# Fitting a minibinder to a Pseudonocardia Aha1-like domain

The target is an Activator of Hsp90 ATPase homologue 1/2-like C-terminal domain-containing protein from an unclassified Pseudonocardia, possibly just one domain of it.

Target sequence: MVSTAHAAATVMDAPASAAFELLRDPAMHRHFDGSAVVGEPTTAEILSGVGQVFTMNMTYIDGDTVEHYLSDNILTMFDLNRTIAWTTAVHGGSPLGWTWRYDLAPTGDGTQVRLTYDWSDAPAATIRRFGVPLVGPDRLAESLRLLAALCASAQ

The site includes the target's C-terminal helix and tail (Arg139 to Gln155), a short helix and loop (Met28 to Gly39), and a hairpin (Thr59 to Val66). The binder is an 81-residue helical minibinder that meets this surface with helices 1 and 3.

Starting binder: MKEYYKKVDKLIEKIVDELSKAPGAEEKEKALEEIEKELKKLEKEAKSAPPKERDFALHELDRLSDVFNIIKKNWEKKQKQ

In silico complex, binder last:
């Protein structure tokens, strides 16, 4: 059985609400997302519930190739200060079969943050078309380090 | 380009660990200056990269610079309280 998910975790010196406020604000995603492809959202909307869609400008750079496209992200989980998750679709299309999930849990004086990238529902053709998994565990860990630094600096 | 990205990774760690954990204003100020100097060095290195590698190297560094500026502004706000 081939792997269908990557995960990373860290402990940050800040309350869960600090991380959640960044996670629910798509305008902040480009600052901590380690994939390097996420840019500005198309609207300045703060996320508030399951089913809400946020559309992101994406910039993919590979050698001489630069591609600009839009992704639609549909909230699938929204548990204030505990969990936020979304599934990704091509703009105007159906979900592609992968999800991004952040989980926050108190731990002593800090917060454990876990990021899970799961492509278990992606069809084989979609995996080949998009080159799934799009990122490895090191990129997830980088996302969490940047998120933690942003949260800590705001305390 | 492997060495460049190792330097970028180390700079991220410095921002996360050293700046956040510096015991006082003087140590934080010194860390900020060191980080700014390293960002400028990495920018020169990225601009000198081969054309096929230059755009991504600069793109990654611009993102890190934006994160650093947010963190710097947050620390500066705390100093004025």
């Amino acid at each position: 059985m081939v792997s269908t998910a990557h995960a990373a975790a860290t402990v940050m010196d800040a309350p869960a609400s600090a991380a959640f406020e960044l996670l629910r604000d798509p305008a902040m995603h480009r600052h901590f997302d380690g994939s390097a492809v996420v840019g500005e959202p198309t609207t300045a909307e703060i996320l508030s519930g399951v089913g809400q869609v946020f559309t992101m400008n994406m910039t993919y750079i590979d050698g001489d190739t630069v591609e600009h496209y839009l992704s639609d992200n549909i909230l699938t989980m929204f548990d204030l200060n505990r969990t936020i998750a979304w599934t990704t679709a091509v703009h105007g299309g159906s979900p592609l079969g992968w999800t991004w999930r952040y989980d926050l849990a108190p731990t002593g004086d800090g917060t454990q943050v876990r990021l899970t990238y799961d492509w278990s529902d992606a069809p084989a053709a979609t995996i080949r078309r998009f080159g799934v998994p799009l990122v490895g565990p090191d990129r997830l860990a980088e996302s969490l380090r940047l998120l933690a630094a942003l949260c800590a600096s705001a305390q | 380009m492997k060495e460049y990205y190792k330097k970028v990774d180390k700079l991220i760690e410095k921002i996360v660990d050293e700046l956040s954990k510096a015991p006082g204003a003087e140590e934080k100020e010194k860390a900020l200056e060191e980080i700014e100097k390293e960002l400028k060095k990495l920018e020169k290195e990225a601009k000198s990269a081969p054309p096929k590698e230059r755009d991504f190297a600069l793109h990654e560094l611009d993102r890190l610079s934006d994160v650093f500026n947010i963190i710097k502004k947050n620390w500066e706000k705390k100093q004025k309280q």

All structures and binding effects here are computed estimates that await experimental confirmation. Each candidate makes substitutions in the template, meaning the best binder so far, and is compared with it.

## Helix 3 and its surroundings

Problem: Would the L64S candidate bind better or worse than the template?

Solution: Worse, by prediction, so the template stays. Neither leucine nor serine at binder position 64 touches the target steadily, yet binder Ile71 loses contact with target Leu150. Leucine may support the binder's own fold in a way that a small polar residue cannot.

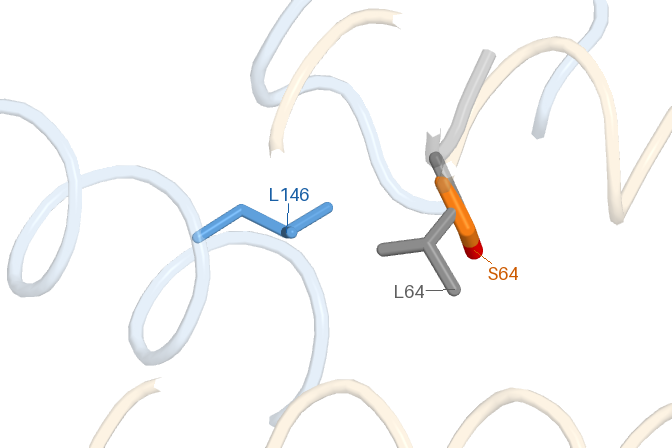
L64S near target Leu146, with the old side chain gray, the new one orange and the target blue. Throughout, dashed lines are the polar contacts of just the one model drawn; the discussion ignores those that don't recur across predictions.

Problem: How does E60Q alter recognition of the target?

Solution: Predicted recognition is essentially unchanged, and the substitution is not kept. Binder Glu60 grazes target Ala36 and Arg139, while glutamine rests more fully against Ala36. Losses elsewhere, including the contact of binder His59 with target Ile61, may offset that gain.

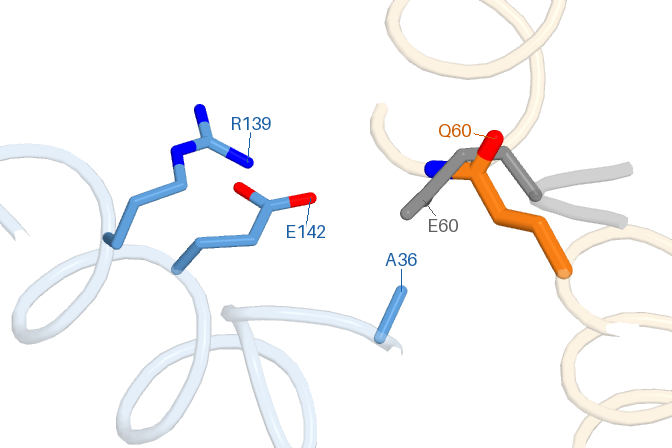
E60Q with target Ala36, Arg139 and Glu142.

Problem: Would I70R make a stronger or weaker binder?

Solution: Far weaker, as computed, and it is dropped. Binder Ile70 lies against target His31 and Leu150, whereas the arginine candidate cannot be placed reliably on the target. A long, charged side chain probably suits this largely nonpolar contact poorly.

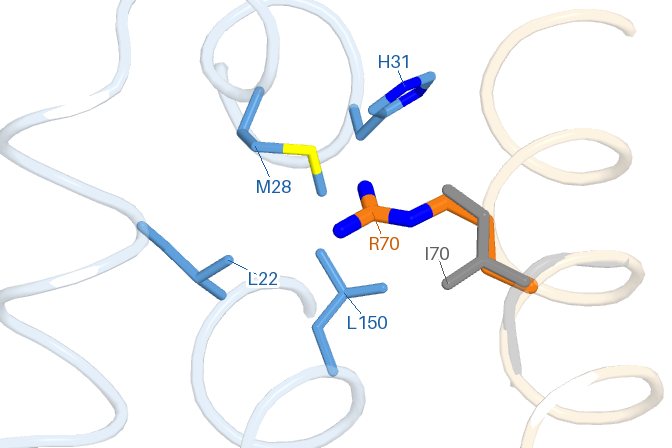
I70R laid onto the template's pose, with target Leu22, Met28, His31 and Leu150.

Problem: Does the candidate with I12A and H59F bind more tightly or more loosely?

Solution: It is predicted to bind more loosely, so neither substitution stays. Binder Ile12 sits against target Glu142, which alanine hardly reaches. Binder His59 hydrogen-bonds to the backbone of target Ala36 and touches Ile61; phenylalanine, whose ring cannot form that bond, only brushes target Ala36 and Val38. Either loss could be responsible.

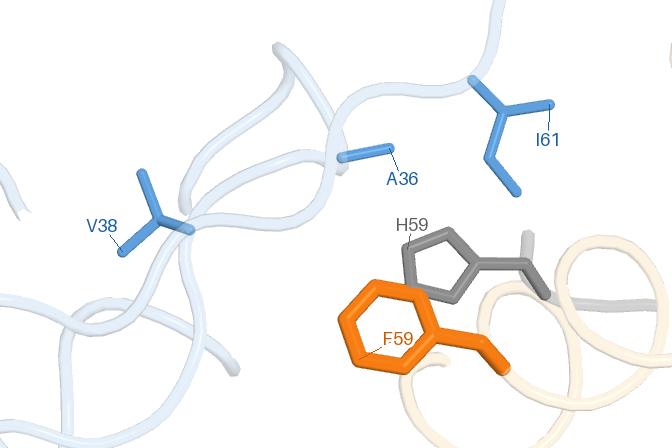
H59F with target Ala36, Val38 and Ile61.

Problem: How would you characterise binding after E60I and K78R?

Solution: Computed binding is about the same, and the template stands. Isoleucine at binder position 60 only skims target Ala36, as glutamate does. Binder Lys78 hydrogen-bonds to the backbone of target Ala152, Ser153 and Gln155. Arginine keeps the Ser153 bond and still leans on Gln155, suggesting that the full network is not required.

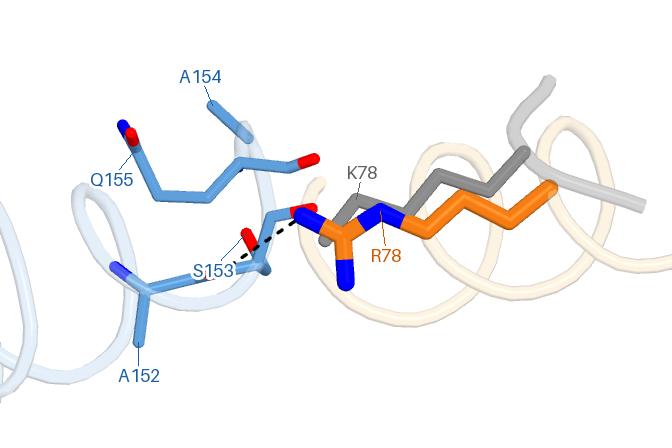
K78R with target Ala152, Ser153, Ala154 and Gln155.

## The target's hairpin and neighbouring loop

Problem: Would P51A with K52R bind better or worse than the template?

Solution: Neither; the prediction is about the same, and the pair is left behind. Binder Pro51 has no steady partner, and alanine merely grazes target Asp64. Binder Lys52 rests on Asp64, while arginine keeps the charge but only brushes target Gly63 and Asp64. These edge contacts seem to matter little.

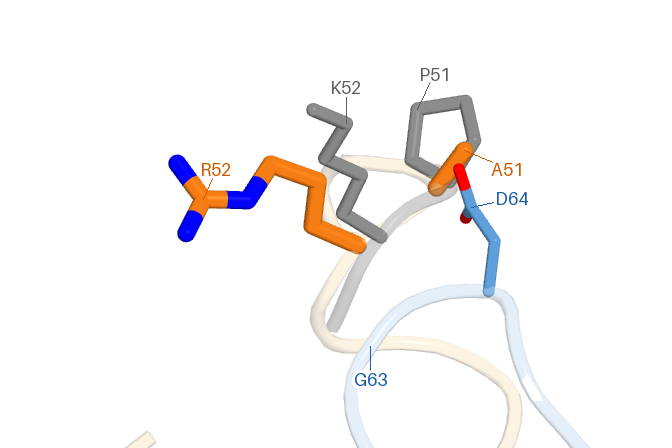
P51A and K52R with target Gly63 and Asp64.

Problem: How do D55P and H59R alter recognition?

Solution: Predicted recognition improves, and this candidate becomes the template. Binder Asp55 hardly reaches target Ile61, but proline settles against it, offering a nonpolar ring that is often tolerated near the start of a helix. Binder Arg59 keeps histidine's contacts with target Ala36 and Ile61 and adds a hydrogen bond to the backbone of target Thr59. Binder Arg63 also gains a salt bridge to target Glu142. Either substitution, or both, could account for the gain.

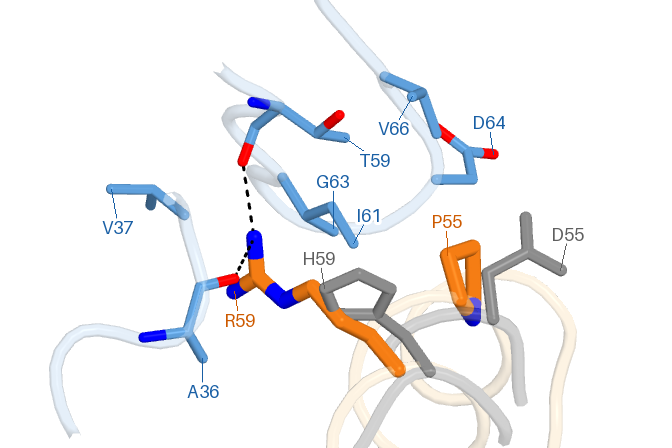
D55P and H59R with target Ala36, Thr59, Ile61 and Asp64.

Problem: Would R59M with R63K make a stronger or weaker binder?

Solution: Neither; expected binding is comparable, and the template keeps its arginines. Methionine gives up the hydrogen bonds of binder Arg59 but lies along target Ala36, Thr59 and Ile61. Binder Lys63 preserves the salt bridge to target Glu142 and bonds to the backbone of target Asp33. New contacts, including a salt bridge from binder Glu13 to target Arg145, may compensate for the lost bonds.

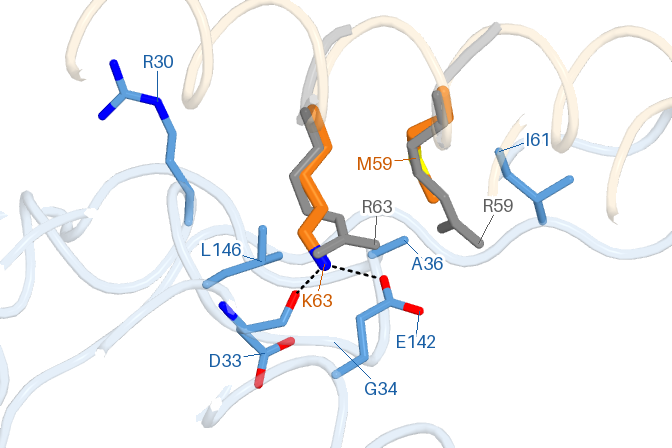
R59M and R63K with target Asp33, Ala36, Ile61 and Glu142.

## Around target His31 and Leu150

Problem: Does the I71F candidate bind more tightly or more loosely?

Solution: Far more loosely, by prediction, so it is discarded. Binder Ile71 fits against target Ala149 and Ser153, but with phenylalanine no dependable bound arrangement emerges. The helices probably approach too closely here to admit an aromatic ring.

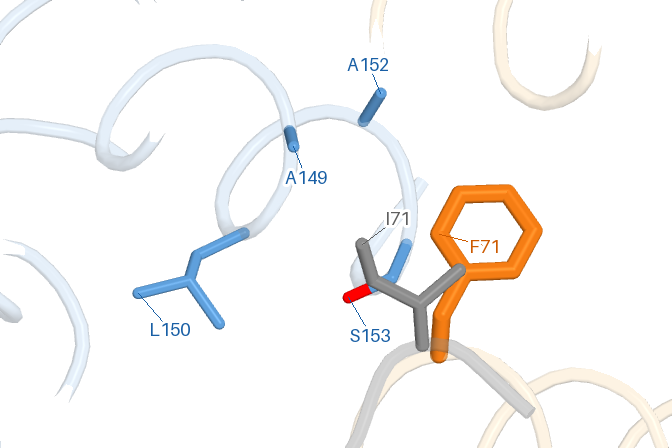
I71F with target Ala149, Leu150, Ala152 and Ser153.

Problem: How would you characterise binding after D66N and V67L?

Solution: Modelled binding is greatly impaired, and the template stays. Binder Asp66 grazes target Arg30 and His31, while asparagine rests on His31. Binder Val67 touches target His31 and Leu150, but leucine retains only Leu150. The salt bridge from binder Arg63 to target Glu142 also disappears. The larger leucine may displace the helix, though its effect cannot be separated from the asparagine's.

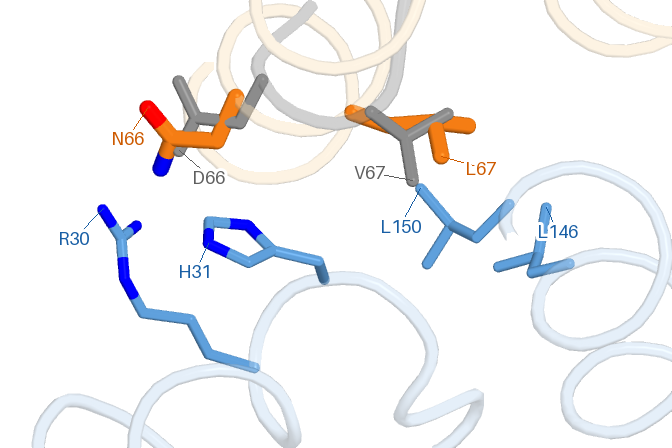
D66N and V67L with target Arg30, His31, Leu146 and Leu150.

Problem: Would the D66S candidate bind better or worse than the template?

Solution: Better, as computed, and it becomes the template. Where binder Asp66 makes only glancing contact, serine hydrogen-bonds to target His31, and binder Asp62 gains a salt bridge to target Arg30. The compact hydroxyl side chain plausibly fits beside the histidine and lets the neighbouring charges pair.

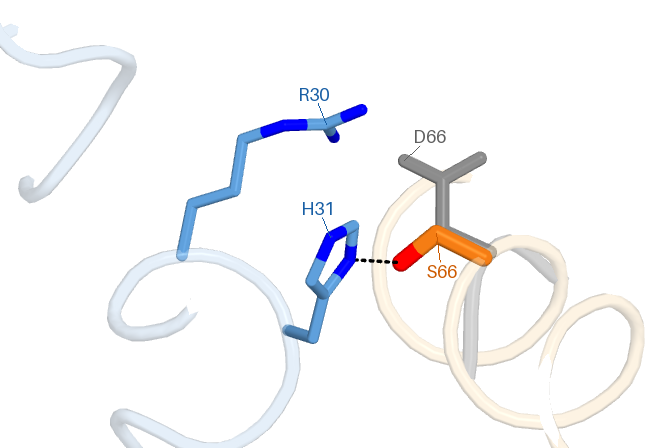
D66S with target Arg30 and His31.

Problem: How do K52R and I70V alter recognition?

Solution: Predicted recognition hardly changes, and neither is kept. Lysine and arginine at binder position 52 both skim target Gly63 and Asp64. Binder Val70 retains isoleucine's contacts with target His31 and Leu150, so a smaller branched hydrophobe appears sufficient. Binder Arg59 loses its bonds to the backbone of target Ala36 and Thr59 without evident net cost.

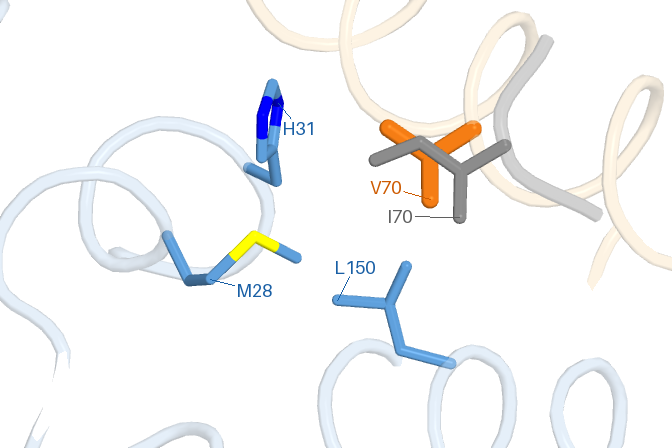
I70V with target Met28, His31 and Leu150.

## Helix 1 and the flanks of the interface

Problem: Would V16T with F56R make a stronger or weaker binder?

Solution: Stronger, by prediction, and both enter the template. Binder Val16 touches target Arg145, while the similarly shaped threonine also meets Leu146 and Ala149. Binder Arg56 keeps phenylalanine's contact with target Ile61 and adds a hydrogen bond to its backbone, although it nears the like charge of target Arg139. Binder Arg59 loses its bond to target Thr59. The gains apparently outweigh these costs, but neither substitution can be credited alone.

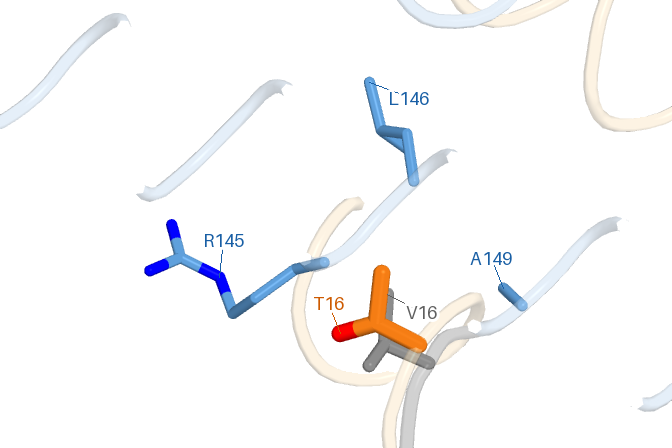
V16T with target Arg145, Leu146 and Ala149.

Problem: Does the I12L candidate bind more tightly or more loosely?

Solution: Neither; it is expected to bind about as well, and binder Ile12 stays. Leucine keeps the contact with target Glu142 and reaches target Leu146, as binder Val67 now does too. Extra contact does not necessarily bring a predicted gain.

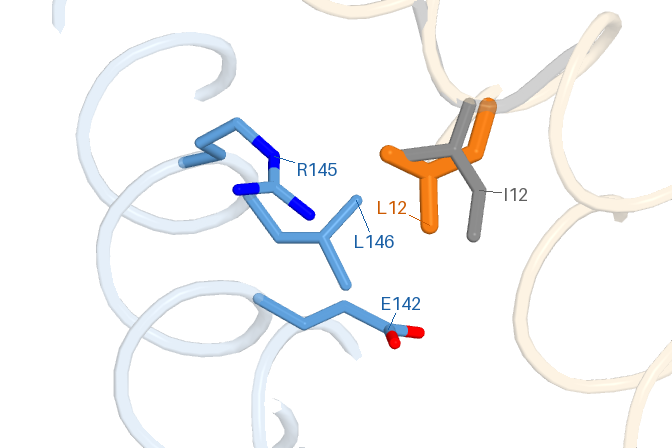
I12L with target Glu142, Arg145 and Leu146.

Problem: How would you characterise binding after S48A?

Solution: Computed binding is essentially unchanged, and the template stands. Binder Ser48 lies in helix 2, where neither it nor alanine touches the target steadily, which probably explains the indifference.

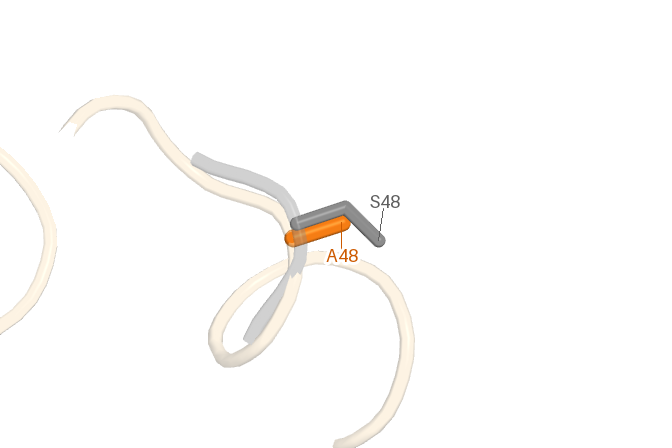
S48A, with no target residue near enough to be drawn.

Problem: Would I12H with K78S bind better or worse than the template?

Solution: Worse, as modelled, so both are dropped. Binder His12 keeps isoleucine's contact with target Glu142 and adds Arg145 and Leu146. Serine, however, loses the hydrogen bonds from binder Lys78 to the backbone of target Ser153 and Gln155. Its short reach is a plausible cause, though a polar ring beside Leu146 could also carry a cost.

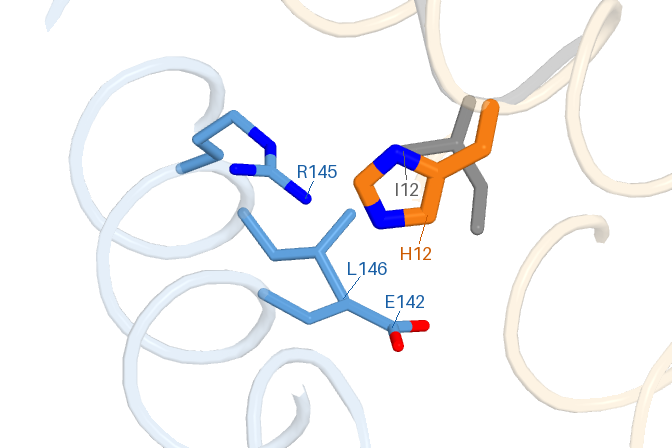
I12H with target Glu142, Arg145 and Leu146.

Problem: How do I12V and E60Q alter recognition?

Solution: Predicted recognition stays about level, and the template is retained. Binder Val12 touches target Glu142, as isoleucine does. In this template, binder Glu60 pairs with target Arg139 but also sits near the like charge of Glu142. Glutamine, which only grazes target Ala36, removes attraction and repulsion together, and the effects may cancel.

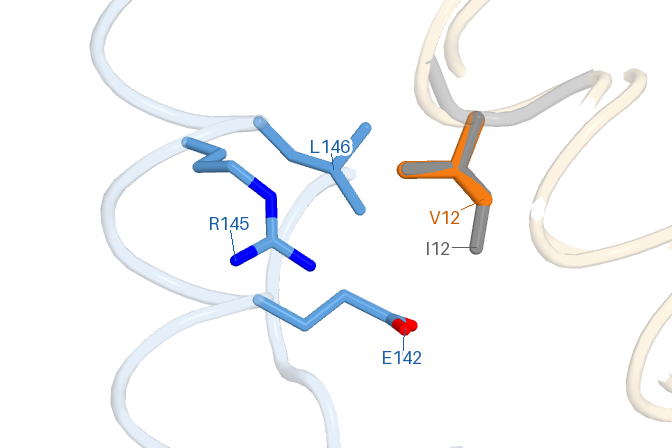
I12V with target Glu142, Arg145 and Leu146.

## The whole interface

The best design carries V16T, D55P, F56R, H59R and D66S. It is predicted to bind far better than the starting binder, and its interface is modelled with confidence.

Final binder: MKEYYKKVDKLIEKITDELSKAPGAEEKEKALEEIEKELKKLEKEAKSAPPKERPRALRELDRLSSVFNIIKKNWEKKQKQ

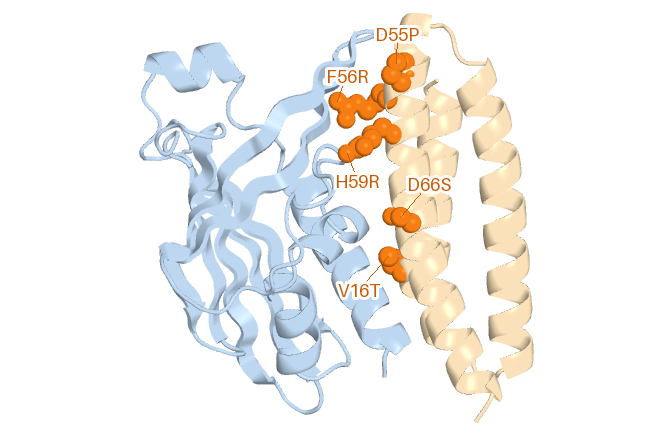
The final complex, with the target pale blue, the binder pale orange and side chains that differ from the start as orange spheres.

The predictions favor compact, branched hydrophobes at binder positions 67, 70 and 71, covering target His31, Ala149, Leu150 and Ser153. Beside them, they favor serine at binder position 66, hydrogen-bonded to target His31.

Toward the hairpin and loop, they favor binder Pro55 against target Ile61, with Arg56 and Arg59 reaching the target's backbone. Along the target's C-terminal helix, they favor binder Thr16, a medium aliphatic residue at 12, a positive residue at 63 facing target Glu142, and a long hydrogen-bond donor at 78. The support for positions 16, 55, 56, 59, 63 and 78 comes only from paired substitutions.

The predictions argue most strongly against arginine at binder position 70, phenylalanine at 71, and D66N combined with V67L. They also disfavor I12A with H59F, I12H with K78S, and serine in place of binder Leu64, even though that leucine makes no steady contact with the target.